Mutating a minibinder against an Actinomycetes NAD(P)-binding domain-containing protein

The target was an NAD(P)-binding domain-containing protein from Actinomycetes.

Target sequence: MRIVVLGANGGVGRQAVRAAAERGHQVVAAARATDPGAADDGVDRRAVDVRDADAVHAALAGVDAVLWCVGVTRTSGPGVGSAALPHVVAAARSHGVTRLVSVSGAGVDLPGDRKGLGARLVSALTHRLAGALVGDKEAEHRILAASDLVWTEVRPPRLTDGGATGRWRLGDDAPGLTASPVTRGDVAEAMLDLAADPGQWVRASPFISTVRG

Starting binder sequence: MKDEEAKEVLKEAAEELGMDFITEEDYDDIVDVVKEFDVDYSDPEIVKAILKVFYDVYEFRNQ

Co-folded model of the target and the binder:
């Protein structure tokens, strides 16, 4: 497949680019700045400011799926993802692209969520301490829900750096307060599995969790 | 008062975890949220989990 990764320099984004390339996909790695020191791995690295609708439109040309790895950072500020995601929706419609997989967080509350006490405490802490991030991801959800895309929105708990372990699952159950973290590599693996199988979690926002023995 | 005792437990656990960046205001914010959930402060796994959630948010804000 030809896959565009938006937010390719972020923690999950970098893992998604690597995982997609390892699977033999044609990869467009889109981020605000390119990494000129990157290994020669056949990845098409492009400087794309997602706030620029024309740049987003050009980046989606000929792609089969979009991985949305854009998050709030100190340098990008709050609201960038929710302001930019409409450009992606419009570009996807223009190019006939329907598959989008995004990353949100388990601390984001969505209609119909079933959260136990521990998960609700995680949400409350996240809202108090990172309300702008949560608000932005809630707005992204509303944009996706209003679109015609075949989207899936992955919601991880605490993330750690690390490659794919293969010990993860997607589900409706929110991880509790003491849940094990999920590696960024496993989130990327989940996103690639979802991109390759558009019949999974159609227009849904599953939690991702570590499988324990 | 329970709030000051809760802050002491969190500070001791934070020191054990090597989290020396947490401000007094941060501890107040954590306690304000957590007290609505009737948390068992005698369970060190629960206390550490709360601090690990805070740490994840802290690292994100300070990238």
């Amino acid at each position: 497949m030809r896959i565009v990764v938006l937010g390719a320099n972020g923690g999950v984004g970098r893992q998604a680019v690597r995982a997609a390339a390892e699977r033999g996909h044609q990869v467009v790695a889109a981020a605000r700045a390119t990494d000129p020191g990157a290994a020669d791995d056949g990845v098409d690295r492009r400087a794309v400011d997602v706030r620029d609708a024309d740049a987003v439109h050009a980046a989606l040309a000929g792609v089969d799926a979009v991985l949305w790895c854009v998050g709030v950072t100190r340098t990008s500020g709050p609201g960038v993802g929710s302001a930019a995601l409409p450009h992606v929706v419009a570009a996807a419609r223009s190019h006939g692209v329907t598959r989008l997989v995004s990353v949100s967080g388990a601390g984001v509350d969505l209609p119909g969520d079933r959260k136990g006490l521990g998960a609700r405490l995680v949400s409350a802490l996240t809202h108090r301490l990172a309300g702008a991030l949560v608000g932005d991801k809630e707005a992204e959800h509303r944009i996706l829900a209003a679109s015609d895309l075949v989207w899936t929105e992955v919601r991880p708990p605490r993330l750690t750096d690390g490659g794919a372990t293969g010990r993860w699952r997607l589900g409706d159950d929110a991880p509790g307060l003491t849940a094990s973290p999920v590696t960024r590599g496993d989130v990327a693996e989940a996103m690639l599995d979802l991109a390759a199988d558009p019949g999974q979690w159609v227009r849904a926002s599953p939690f991702i969790s570590t499988v324990r023995g | 008062m329970k709030d000051e005792e809760a802050k002491e437990v969190l500070k001791e656990a934070a020191e054990e975890l090597g989290m020396d960046f947490i401000t007094e205001e941060d501890y107040d914010d954590i306690v304000d949220v957590v007290k609505e959930f009737d948390v068992d402060y005698s369970d060190p796994e629960i206390v550490k989990a709360i601090l690990k959630v805070f740490y994840d948010v802290y690292e994100f804000r300070n990238q």

All structures and binding effects described here were predicted by computation, and none was measured.

Trial 1. The binder mutation V33->I made the modelled interaction far weaker. In helix 2, V33 lay against target A124, L125 and R128. Isoleucine kept those contacts and also reached target L129, but binder D29 lost its packing against target R128. The extra methyl group may have crowded an already snug site and disturbed its neighbors. The starting design remained the baseline.

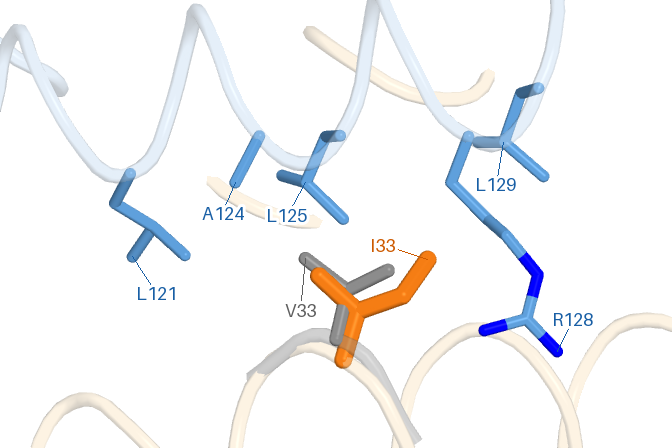
Binder V33->I beside target A124, L125, R128 and L129, with the old side chain in gray, the new one in orange and target residues in blue. Here and below, any dashes link polar atoms that lie close in one sampled model; the description keeps to bonds found in a majority of the models.

Trial 2. With V53->Y in binder helix 3, predicted affinity fell. Valine had touched target L125, whereas tyrosine spread across target V122, L125, T126, R158 and L177 and formed a hydrogen bond to T126. Meanwhile, binder I46 lost contact with target L177. The bulky ring perhaps gained its new partners at the expense of how the helix sat, and the mutation was dropped.

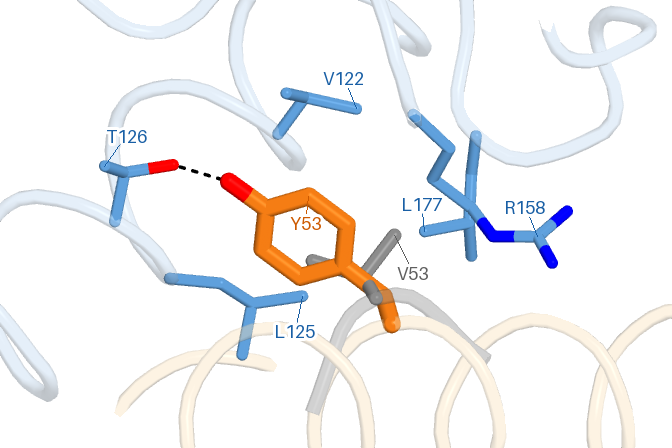
Binder V53->Y among target V122, L125, T126, R158 and L177.

Trial 3. Together, D29->A and D32->E in binder helix 2 left predicted affinity about the same. Both aspartates had formed salt bridges with target R128. Alanine gave up its bridge but still touched the arginine, while the longer glutamate preserved the charge pairing. The bridge from position 29 thus seemed dispensable in this combination, although the mutations could have offset each other. Neither was kept.

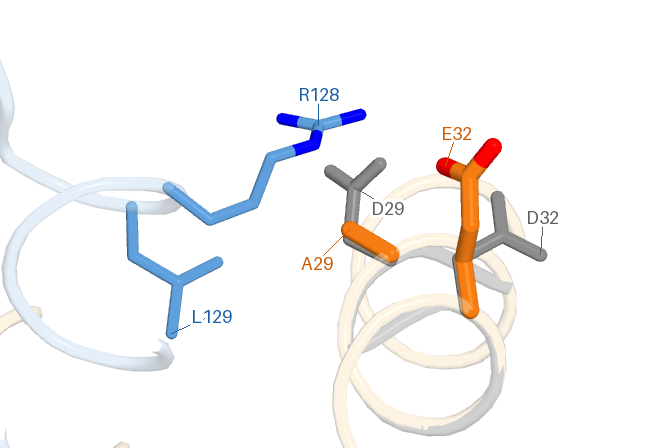
Binder D29->A and D32->E near target R128 and L129.

Trial 4. The pair D56->L and F60->A in binder helix 3 was computed to be highly unfavorable. Leucine retained the aspartate's contact with target R158. F60 had rested against target V72 and L133, but alanine only grazed L133. Binder D29 gained contact with target L129, and binder K52 came close to the like charge of target R158. Lost aromatic packing and repulsion between positive charges were both plausible causes, which this trial could not separate. The baseline was unchanged.

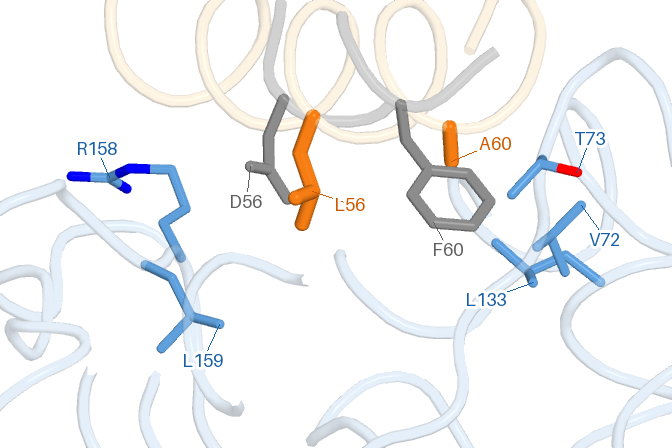
Binder D56->L and F60->A with target V72, L133 and R158.

Trial 5. Predicted affinity rose with V57->I in binder helix 3. Valine had contacted target L129 alone, while isoleucine also reached L125 and T126. Binder D29 picked up a contact with target L129 as well. The same substitution had fared badly at position 33, but here the added methyl group probably filled spare room along the target helix. This design became the baseline.

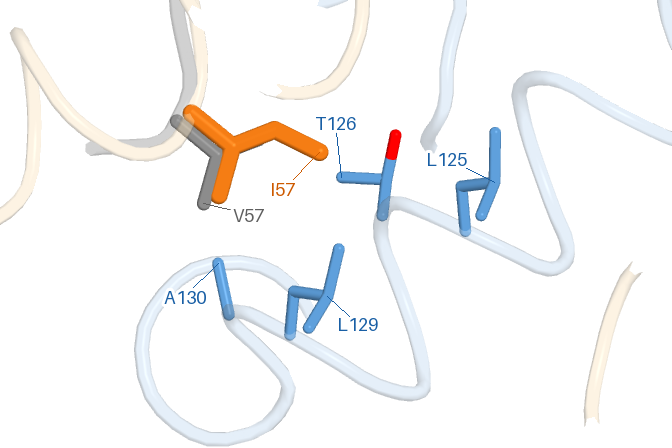
Binder V57->I alongside target L125, T126, L129 and A130.

Trial 6. The binder carrying F60->W outperformed the new baseline in silico. In that baseline, this helix 3 phenylalanine touched only target L133. Tryptophan kept L133 and extended to target T126, A130, V134 and K137. Its broader ring likely covered more nonpolar surface, to which even threonine and lysine can contribute through their carbon atoms. The mutation was carried forward with V57->I.

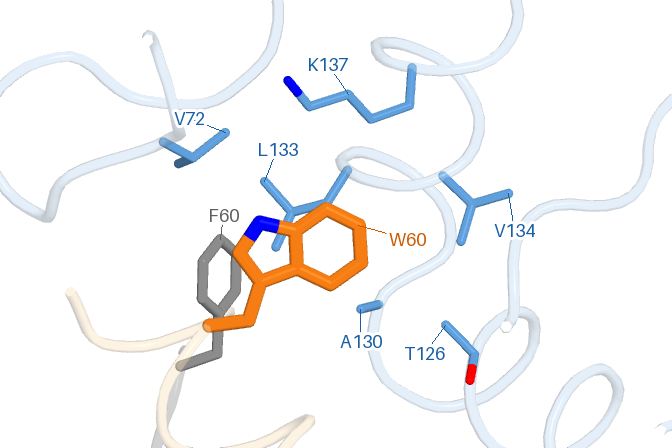
Binder F60->W with target T126, A130, L133, V134 and K137.

Trial 7. When the binder received A6->T and D56->S, the modelled interaction got stronger. Position 6, in helix 1, had no stable target contact before or after. In helix 3, serine stayed against target R158 but lost the hydrogen bond that D56 made to the backbone of target L159 in the baseline. Binder N62 gained a backbone hydrogen bond to target R74. These contacts did not clearly explain the gain, and neither mutation could be credited alone. Both entered the baseline.

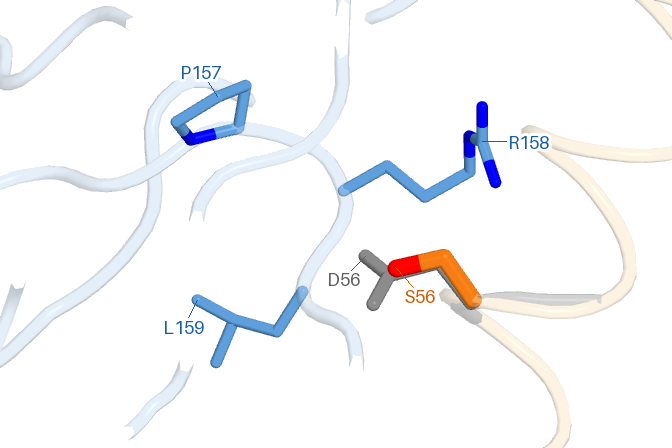
Binder D56->S next to target P157, R158 and L159.

Trial 8. V53->F in binder helix 3 caused predicted affinity to fall sharply. Phenylalanine kept the valine's contacts with target V122 and L125 and added L177, while binder I30 settled against target L129. However, binder D29 parted from target L129, binder I57 parted from target L125, and binder N62 lost its hydrogen bond to target R74. As with tyrosine, an aromatic ring seemed too large to fit without disturbing the surrounding interface. Valine stayed.

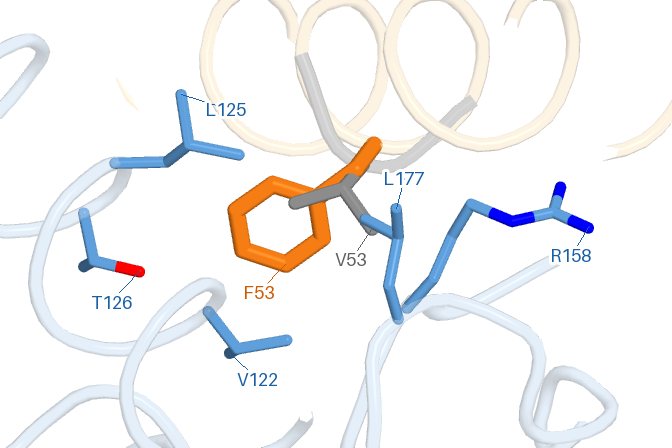
Binder V53->F among target V122, L125, T126, R158 and L177.

Trial 9. The binder mutation K52->V was computed to be unfavorable. From helix 3, lysine had lain against target R158, which the shorter valine hardly reached. Contacts between binder A49 and target T178, and between binder W60 and target K137, also disappeared. Despite the like charges, lysine's long hydrocarbon stem may have supplied useful packing, and valine is also less suited to a helix. The baseline kept K52.

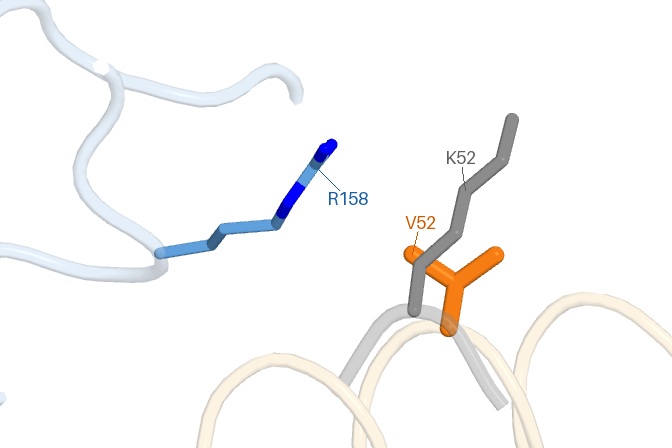
Binder K52->V beside target R158.

Trial 10. A binder with both I30->S and V33->L in helix 2 underperformed in silico by a wide margin. In the baseline, I30 lightly brushed target L125 and L129, and V33 sat against target A124, L125 and R128. The mutant could not be placed reliably on the target, so there were no new contacts to interpret. A polar residue at 30, extra bulk at 33, or both might have unsettled this face of the helix. The pair was discarded.

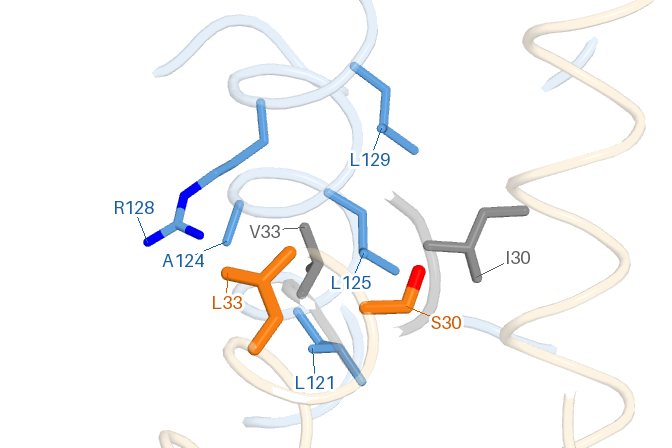
Binder I30->S and V33->L with target A124, L125, R128 and L129.

Trial 11. S56->A in binder helix 3 was computed to be roughly neutral. Alanine touched target R158 as serine had, though the backbone hydrogen bond from binder N62 to target R74 was lost. This suggested that neither the serine hydroxyl nor that bond was essential to the modelled interaction, a reason for caution in attributing trial 7's gain to the bond. Serine remained in the baseline.

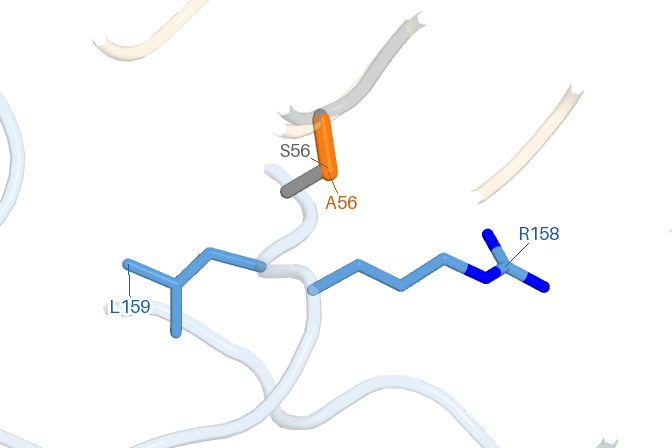
Binder S56->A near target R158 and L159.

Trial 12. The modelled interaction got much weaker with F37->L, in the binder loop following helix 2. The phenyl ring had spanned target L117, R120, L121 and A124, of which leucine retained only L121. Binder V39 and I50 gained contact with target L121, and binder I46 with target L177, without making up the loss. A broad, flat side chain apparently covered this patch better than a branched one, so F37 was retained.

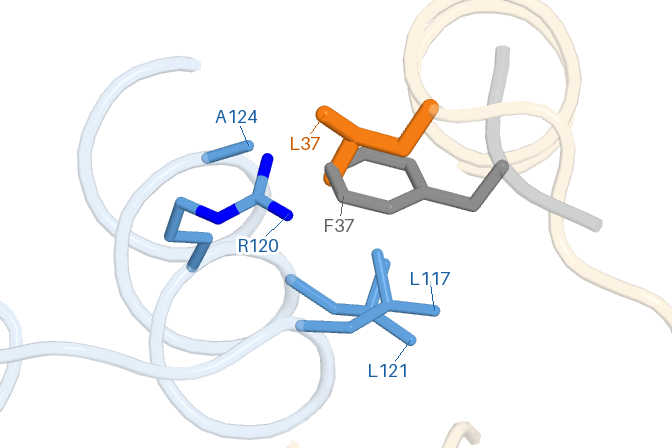
Binder F37->L with target L117, R120, L121 and A124.

Trial 13. Predicted affinity held about steady after V34->L in binder helix 2. Valine had only skimmed target L121 and L125. Leucine made fuller contact with L121, but binder V53 lost its contact with target L125. The gain and loss may have cancelled, and the mutation was not carried forward.

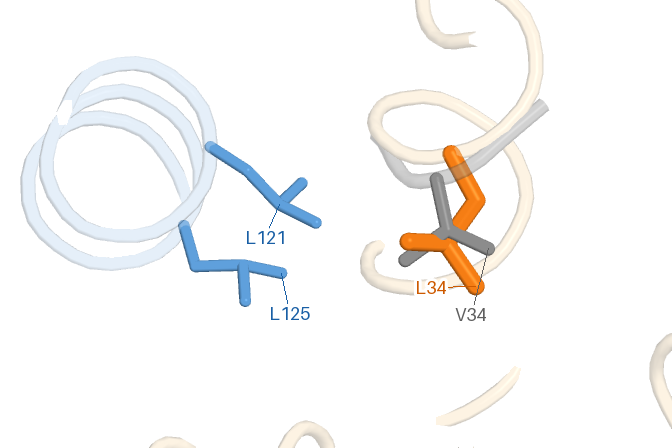
Binder V34->L beside target L121 and L125.

Trial 14. On its own, I30->A in binder helix 2 was computed to be strongly unfavorable. Isoleucine had made only glancing contact with target L125 and L129, and alanine just grazed L125. Elsewhere, binder D29 lost target L129 and binder V53 lost target L125. So large an effect from so little direct contact suggested that I30 supported the binder's own packing and held its neighbors in place, which would also fit trial 10. The baseline kept isoleucine.

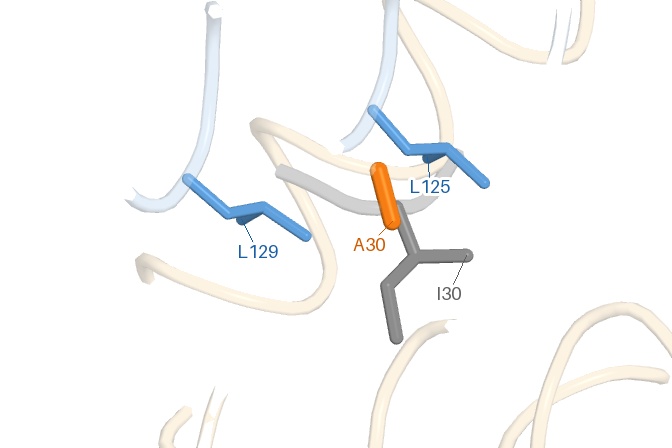
Binder I30->A near target L125 and L129.

Trial 15. With R61->M in helix 3, the binder performed about as well as the baseline in silico. Arginine had donated a hydrogen bond to the backbone of target L129. Methionine replaced it with nonpolar contacts to target L129, A130 and L133, while binder N62 lost its hydrogen bond to target R74. Polar bonding seemed to have been traded evenly for hydrophobic packing, and arginine stayed.

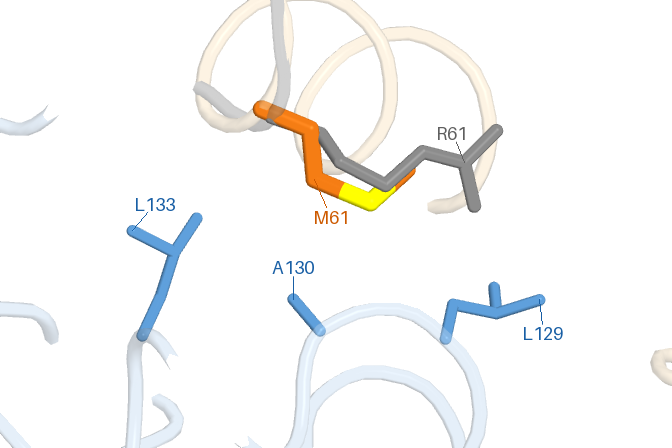
Binder R61->M alongside target L129, A130 and L133.

Trial 16. After I57->Y in binder helix 3, predicted affinity fell. Tyrosine kept target T126 and L129, added A130 and formed a hydrogen bond to T126, but gave up isoleucine's contact with L125. Binder I50 gained target L121, whereas binder D29, V53 and W60 lost target L129, V122 and K137, respectively. The site probably had room for a little more than valine, but not for a ring without displacing neighbors. The mutation was rejected.

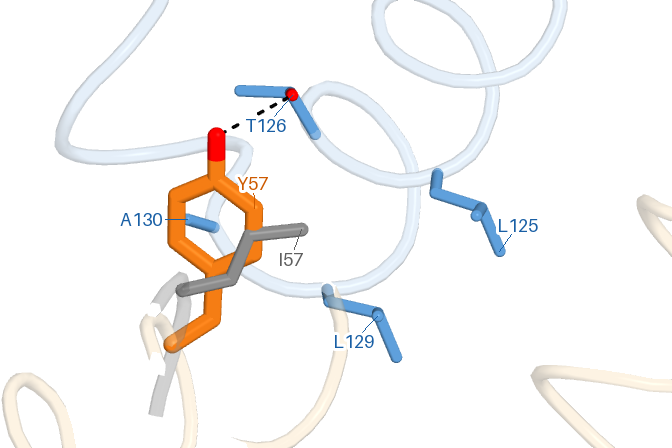
Binder I57->Y among target L125, T126, L129 and A130.

The best design overall was the baseline established in trial 7. It carried A6->T, D56->S, V57->I and F60->W, far outperformed the starting design in silico, and had a confidently predicted interface.

Final binder sequence: MKDEETKEVLKEAAEELGMDFITEEDYDDIVDVVKEFDVDYSDPEIVKAILKVFYSIYEWRNQ

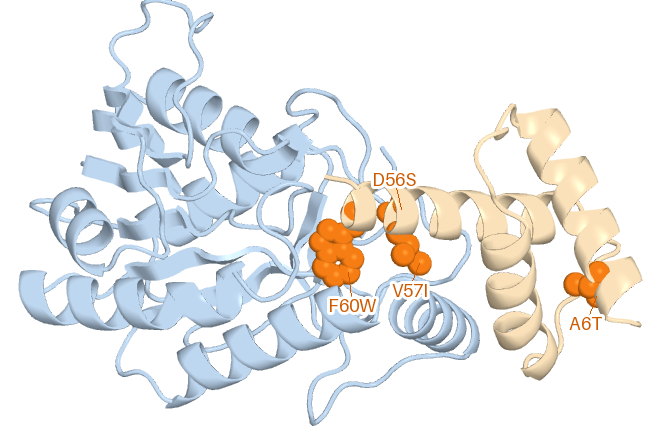
The whole final complex, with the target in pale blue, the binder in pale orange and side chains that differ from the start as orange spheres.

For this target, the predictions favored a hydrophobic binder face closely fitted to the stretch from target L117 to K137, with an aromatic ring toward each end. Binder F37 covered target L117, R120, L121 and A124 far better than leucine did. At binder position 60, tryptophan was preferred to phenylalanine and reached target T126, A130, L133 and K137.

Between those rings, the predictions favored compact, branched side chains around target L125 and L129: valine at binder positions 33 and 53, and isoleucine at 57. Isoleucine was also preferred at binder position 30, probably as structural support.

The polar positions appeared more tolerant. Binder D29 and D32 paired with target R128, although alanine at 29 combined with glutamate at 32 did about as well. Beside target R158, serine or alanine suited binder position 56, while lysine was preferred to valine at 52. Binder position 61 accepted arginine or methionine.

The predictions argued against enlarging binder V33, placing aromatic rings at 53 or tyrosine at 57, and shrinking I30 or F37. Added contacts alone were a poor guide: tyrosine at either 53 or 57 gained a hydrogen bond to target T126, yet neighboring contacts were lost and predicted affinity fell.